# Designing an antibody Fv against a DUF2384 domain-containing protein

The target is a DUF2384 domain-containing protein from the Terrabacteria group.

Target sequence: MPGTTTLSEHIRSLMIAFGISPHELAQVLQTSDRTVLRWLADDTYPQHETRKMLDELDALVHRLHTSFDPPEAAEAWLRSESGYFGGLRPMDALLRGRVDAVNSALEALDSVVFV

Starting Fv, with each chain numbered sequentially: VH: EVQLVQSGAEVKKPGASVKVSCKASGYNFTKGMMYWVRQAPGQGLEWIGEIDPGEGIANFNEKFKSRATLTVDTSTSTAYLELSSLRSEDTAVYYCARMLYQEYWGQGTLVTVSS VL: DIQMTQSPSSLSASVGDRVTITCKASQNIGSTLAWFQQKPGKAPKGLIRSARILYSGVPSRFSGSGSGTDFTLTISSLQPEDFATYYCQQQIRLPATFGQGTKVEIK

In silico complex, binder last:
Amino acid sequence: MPGTTTLSEHIRSLMIAFGISPHELAQVLQTSDRTVLRWLADDTYPQHETRKMLDELDALVHRLHTSFDPPEAAEAWLRSESGYFGGLRPMDALLRGRVDAVNSALEALDSVVFV
Amino acid sequence: EVQLVQSGAEVKKPGASVKVSCKASGYNFTKGMMYWVRQAPGQGLEWIGEIDPGEGIANFNEKFKSRATLTVDTSTSTAYLELSSLRSEDTAVYYCARMLYQEYWGQGTLVTVSS
Amino acid sequence: DIQMTQSPSSLSASVGDRVTITCKASQNIGSTLAWFQQKPGKAPKGLIRSARILYSGVPSRFSGSGSGTDFTLTISSLQPEDFATYYCQQQIRLPATFGQGTKVEIK
Repeated sequence: MPGTTTLSEHIRSLMIAFGISPHELAQVLQTSDRTVLRWLADDTYPQHETRKMLDELDALVHRLHTSFDPPEAAEAWLRSESGYFGGLRPMDALLRGRVDAVNSALEALDSVVFV
Repeated sequence: EVQLVQSGAEVKKPGASVKVSCKASGYNFTKGMMYWVRQAPGQGLEWIGEIDPGEGIANFNEKFKSRATLTVDTSTSTAYLELSSLRSEDTAVYYCARMLYQEYWGQGTLVTVSS
Repeated sequence: DIQMTQSPSSLSASVGDRVTITCKASQNIGSTLAWFQQKPGKAPKGLIRSARILYSGVPSRFSGSGSGTDFTLTISSLQPEDFATYYCQQQIRLPATFGQGTKVEIK
């Protein structure tokens, strides 16, 4: 991860990791399209709450990379309908700003009891 | 079906300008970032810039920033690249491309700059 | 600017061969690397994003690996339709940059 990079680079990293547009990332971050586009131009600095959400998305990317083998299985999981989400996709929860719900779903998935 | 259809080949003299069009269909034009890339004969790919059709916000490769203009016409779902002060090294195939979950490319527009 | 250097610049191979192409970034780009395929007279086509994730419809003989600065595209068993030029690309830092390309030719 390019942790010493600009805000624009961080935003692009997340868009690439989730396969989403600036519009979709604005939905995930619960902000406007214009705000995300300004961040992509390195024109502004995100507020504290937004920085926390970006950190949470970074943690989610790391979690997905460790919870799925191969890593493209994480991509498929994000875009597959799930009973945990009442028939919606984990990506639908993300697009509603519910990173916490996606983390909870991963926690449930990772909690496998071996006999 | 997503399609990006570009305008036809152009022959220009040094110092002139060219305006290449890219008509999009099969998706919501305002919800996808549009990219412009070029390829000189026998050479690799070079990124020119990007534009968000919904907000009209563009980012450029500094190499082109003083000579390139990216615009959109949302009523016709068409993106435009205008490159001014043309030189012989601007001879290339110019591509528009859209990046979301799947990449889509126009067919390319050959621009030849010669005396 | 982040420079992307591919190796080799060209190679000759036969159908069925295992082909490996490398890409080196001048700075750490994490896993944010894409691979493209381009055939003569055609636009590029996306193969892989995020270093390892195949685009829909891309055959499983294609795979990607690496992180940081060193990346690899592998074709496990080369097919006739795979003779093309391959490019790596980063878009994490503007300007987005491509490698110089690797031409895979029929032996």

All structures and binding effects described here are predicted by computation, and none has been measured.

## Light CDR3 and heavy CDR1

Trial 1 changes light R to W at position 93 and light L to I at position 94. R93 forms a salt bridge with target E9, and L94 rests against target R12. The variant is predicted to bind far more weakly than the starting design, which remains the current lead. No reliable pose emerges. Losing the charge pair may matter, but the two mutations cannot be separated.

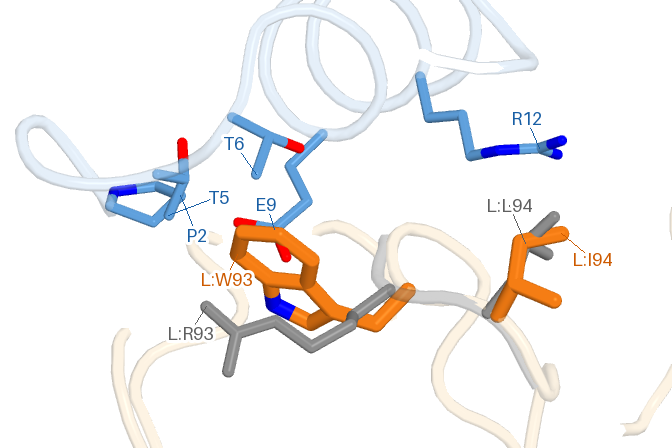
Light R93W and L94I overlaid on the lead's pose near target E9 and R12, with old side chains gray, new ones orange and target residues blue. Here and below, any dashes link polar atoms that lie close in one sampled model; only those that persist from model to model count as bonds in the text.

Trial 2 combines heavy K to Y at position 31 with light Q to L at position 91. K31 lies against target H23, while Q91 grazes target R12 and I16. The pair underperforms badly in silico. Its placement is uncertain, and either loss of a flexible polar side chain could be responsible.

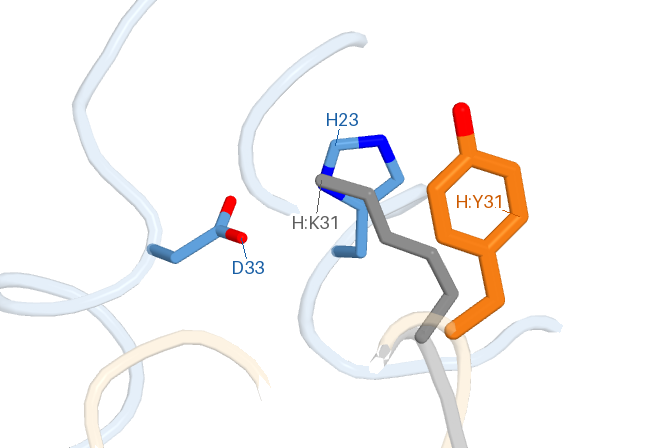
Heavy K31Y with target H23 and D33.

Trial 3 changes light I to F at position 92, where isoleucine contacts target P2, E9 and S13. Predicted binding is much weaker. There is no dependable pose to inspect, though the ring may fit poorly in this version of the interface.

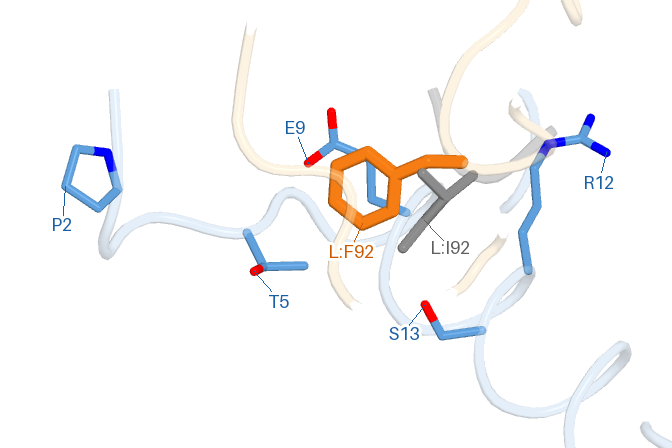
Light I92F with target P2, E9 and S13.

Trial 4 changes light I to L at position 92 and light L to F at position 94, altering the contacts with target P2, E9, S13 and R12. This variant also underperforms heavily in silico and finds no settled pose. Both positions stay hydrophobic, so shape is the likelier problem.

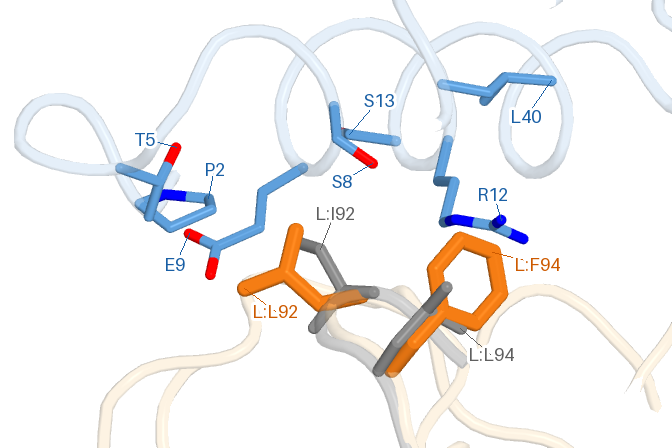
Light I92L and L94F overlaid on the lead's pose near target E9, R12 and S13.

## The light framework and heavy CDR3

Trial 5 changes light R to S at position 49. This framework arginine hydrogen-bonds to the backbone of target I16 and pairs with target E75, although it also lies near the like charge of target R79. The mutant is predicted to bind far more weakly. Its pose is unresolved, and serine is probably too short to replace either favorable interaction.

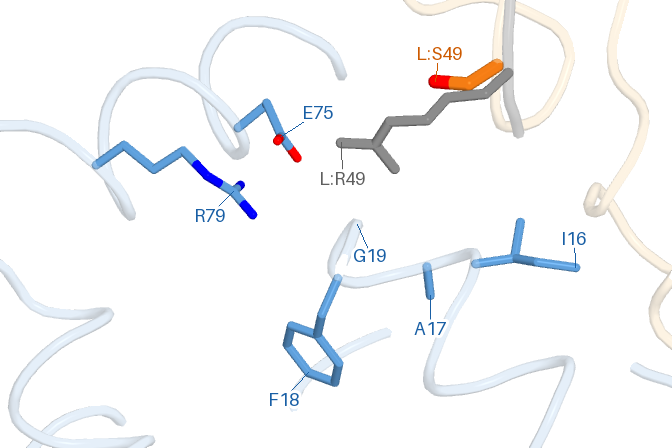
Light R49S overlaid on the lead's pose near target I16, E75 and R79.

Trial 6 pairs light R to N at position 49 with heavy L to D at position 100, where leucine only brushes target G19. In silico, the pair underperforms by a wide margin, with no credible pose. Asparagine cannot preserve the salt bridge, and aspartate may add a cost by bringing charge to a nonpolar position.

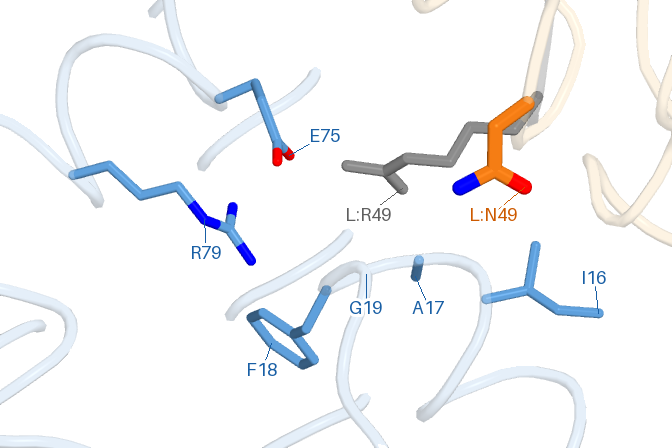
Light R49N overlaid on the lead's pose near target I16, E75 and R79.

Trial 7 changes heavy Y to W at position 101, where tyrosine lies against target G19 and R79. Much weaker binding is predicted. The complex is not reliably placed, and the larger indole may be awkward to accommodate.

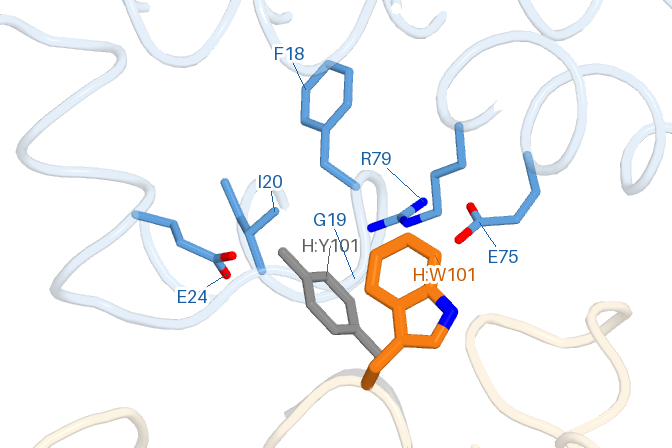
Heavy Y101W overlaid on the lead's pose near target G19 and R79.

Trial 8 changes light R to V at position 49, again replacing the partner of target I16 and E75. It underperforms severely in silico and yields no trustworthy pose. Serine, asparagine and valine all lack arginine's reach and charge, which suggests that those properties outweigh any repulsion from target R79.

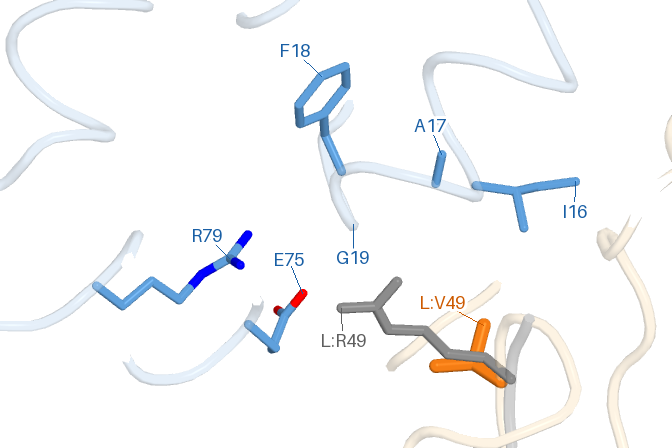
Light R49V overlaid on the lead's pose near target I16, E75 and R79.

## Light CDR1 and surrounding contacts

Trial 9 changes light T to R at position 32, where threonine sits against target S13 and I16. The variant is predicted to bind much more weakly. No clear pose results, plausibly because a long, charged side chain crowds the target helix.

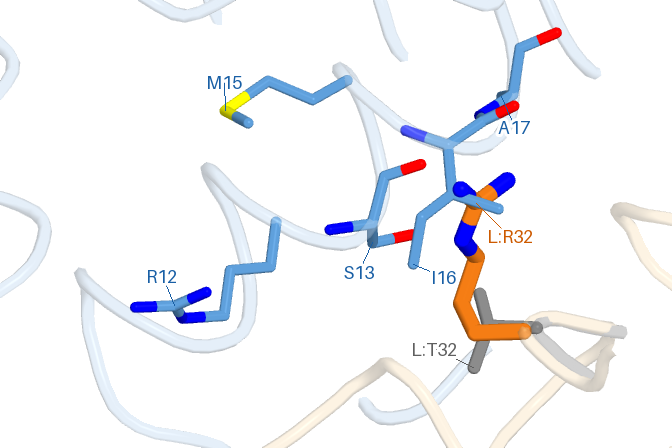
Light T32R overlaid on the lead's pose near target S13 and I16.

Trial 10 changes heavy N to A at position 59, which makes only glancing contact with target R12, L40 and A41. The mutant greatly underperforms in silico and lacks a convincing pose. Such faint contacts do not explain so large an effect.

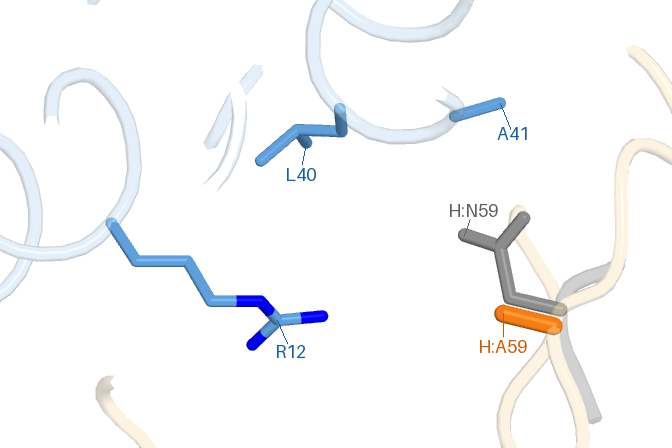
Heavy N59A with target R12, L40 and A41.

Trial 11 combines heavy Y to W at position 101 with light R to S at position 52. Y101 contacts target G19 and R79, and R52 contacts target P71. The pair is predicted to bind more weakly than the current lead, though the drop is smaller than with tryptophan alone. W101 keeps G19 but loses R79, and S52 just skims target P71 and E72. Light R49 is also no longer close to target R79, and less repulsion may partly offset the lost packing.

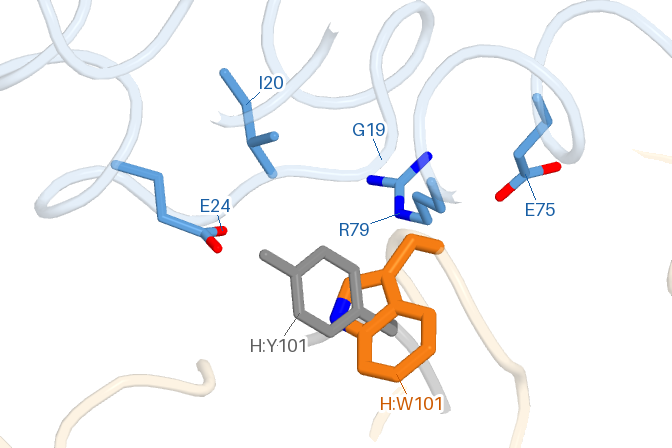
Heavy Y101W with target G19 and R79.

Trial 12 changes light T to E at position 32, beside target S13 and I16. Predicted binding is far weaker, and the pose is undetermined. Since both charges fare poorly here, length or charge burial is a likelier cause than the sign of the charge.

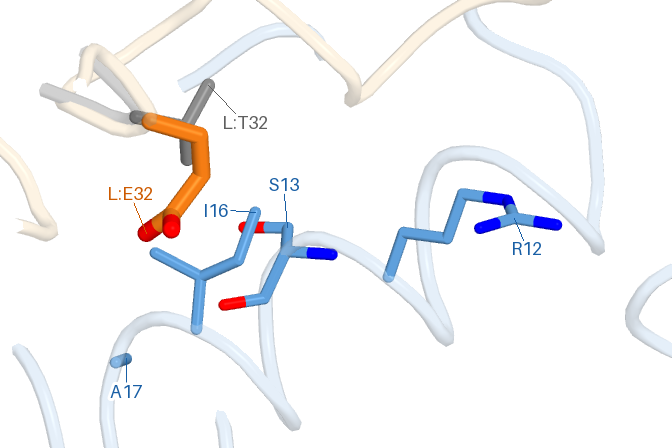
Light T32E overlaid on the lead's pose near target S13 and I16.

## Heavy CDR2 and light CDR3

Trial 13 changes heavy D to Y at position 52, where aspartate touches target L37. The variant strongly outperforms the starting design in silico and becomes the current lead. Y52 packs against target P22 and L37 and hydrogen-bonds to target D33. Heavy K31 gains a salt bridge with D33, and the backbone of light L54 gains a hydrogen bond to target E72. Tyrosine probably suits this patch because its ring covers nonpolar surface while its hydroxyl engages an acid that aspartate would repel.

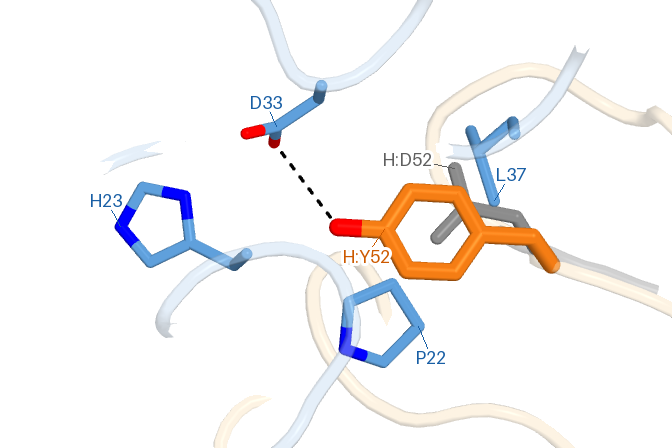
Heavy D52Y with target P22, D33 and L37.

Trial 14 repeats light I to F at position 92, now alongside heavy Y52. In this background, I92 contacts target R12 and S13. The mutant is predicted to bind more tightly and takes over as the current lead. F92 reaches target M1, T5 and E9. Heavy K31 adds a backbone hydrogen bond to target S21, while heavy M33 and L100 pack against target P22 and I20, respectively. The contrast with trial 3 suggests that Y52 secures a pose in which the ring finds useful surface.

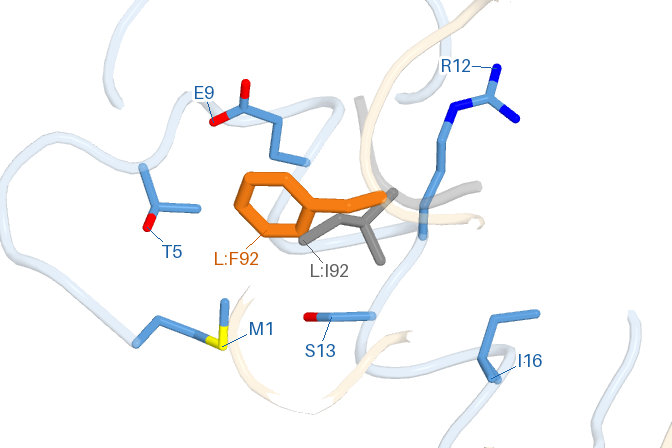
Light I92F with target M1, T5 and E9.

## The CDR1 loops and the edges of the site

Trial 15 changes light T to V at position 32, which in the current lead touches target I16. The mutant underperforms in silico. V32 contacts target S13 and I16, and light S50 gains a hydrogen bond to the I16 backbone, but light R93 loses its packing against target E9. Valine nearly matches threonine in shape, so the missing hydroxyl may matter.

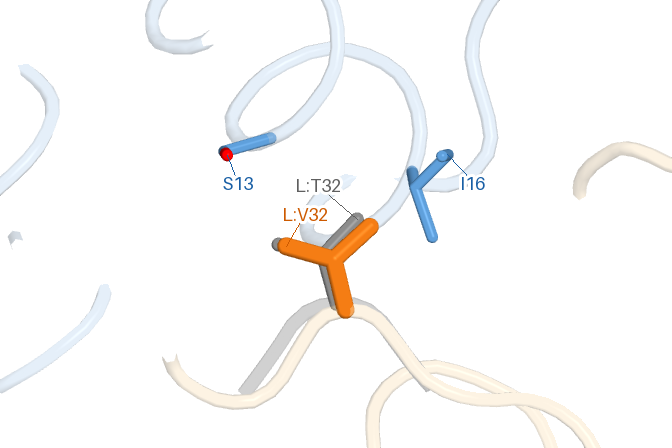
Light T32V with target S13 and I16.

Trial 16 combines heavy G to Y at position 32 with light L to I at position 94. G32 has no consistent target contact, and L94 rests on target R12. Tighter binding is predicted, and both mutations enter the current lead. Y32 packs against target S21, while I94 retains only a faint touch on R12. The added contact could help, but neither mutation is tested alone.

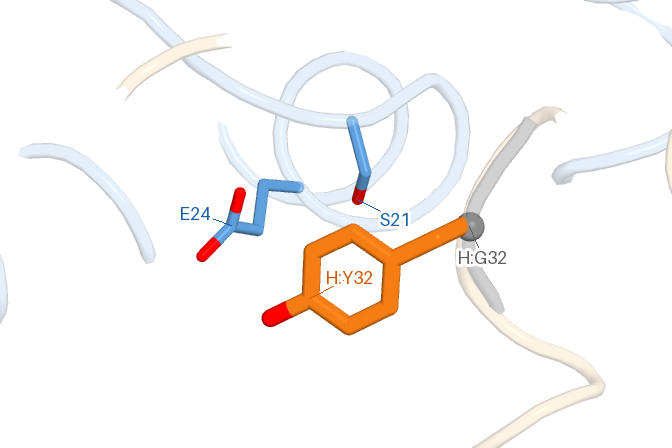
Heavy G32Y with target S21 and E24.

Trial 17 changes heavy Y to D at position 32, replacing the ring against target S21. The variant performs about equally in silico, so the current lead keeps tyrosine. D32 scarcely reaches S21, which suggests that the ring's packing is not essential. The preceding gain may instead come from replacing a flexible glycine, or from light I94.

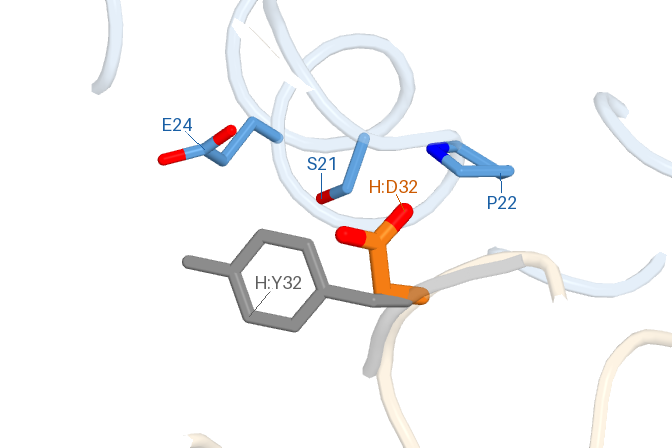
Heavy Y32D with target S21, P22 and E24.

Trial 18 changes light I to T at position 53, where isoleucine contacts target P71, E72 and E75. Predicted binding is essentially unchanged, and isoleucine stays. T53 keeps P71 and E72, while heavy Y101 picks up contact with E75, possibly compensating.

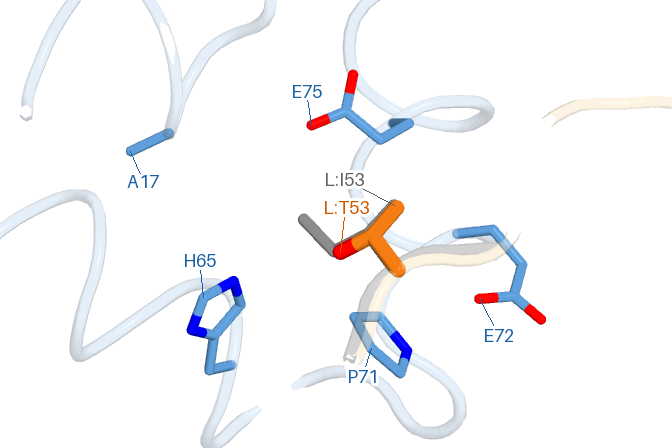
Light I53T with target P71, E72 and E75.

## What the target wants from a binder

The best design comes from trial 16 and carries heavy Y32 and Y52 with light F92 and I94. It has a confidently modelled interface and is predicted to bind far more tightly than the starting design.

Final sequences: VH: EVQLVQSGAEVKKPGASVKVSCKASGYNFTKYMMYWVRQAPGQGLEWIGEIYPGEGIANFNEKFKSRATLTVDTSTSTAYLELSSLRSEDTAVYYCARMLYQEYWGQGTLVTVSS VL: DIQMTQSPSSLSASVGDRVTITCKASQNIGSTLAWFQQKPGKAPKGLIRSARILYSGVPSRFSGSGSGTDFTLTISSLQPEDFATYYCQQQFRIPATFGQGTKVEIK

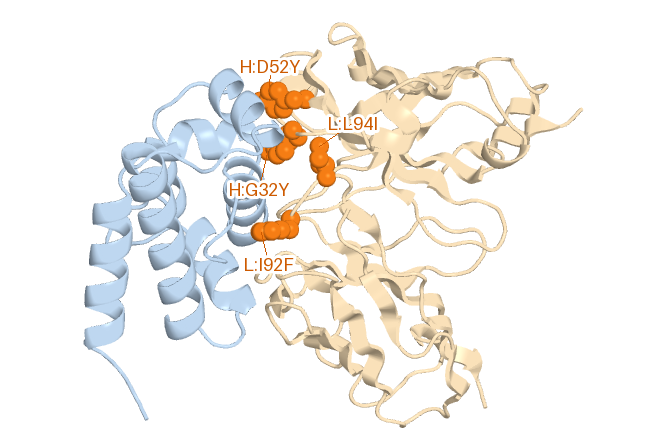
The final complex, with the target pale blue, the binder pale orange and side chains that differ from the start shown as orange spheres.

The predictions most clearly favor tyrosine at heavy 52, covering target P22 and L37 and hydrogen-bonding to target D33. With it present, they favor phenylalanine at light 92, against the target's N-terminal residues. They also favor keeping arginine at light 49, which links target E75 with the backbone of target I16 and A17, and a small hydroxyl-bearing threonine at light 32, which hydrogen-bonds to target S13 in the final model. Heavy Y101 and N59 are best retained.

Further salt bridges join heavy K31, E50 and E55 to target D33, R12 and R34, respectively, and light R93 to target E9, although no trial isolates their contributions. Heavy L100 adds packing around target M15 and I20. Heavy 32 accepts tyrosine or aspartate, and light 53 accepts isoleucine or threonine.

The predictions argue against short neutral residues at light 49, charged residues or valine at light 32, and tryptophan at heavy 101. Most of these were tested only on the starting design, and light F92 shows that a mutation's predicted effect can reverse once another part of the interface changes.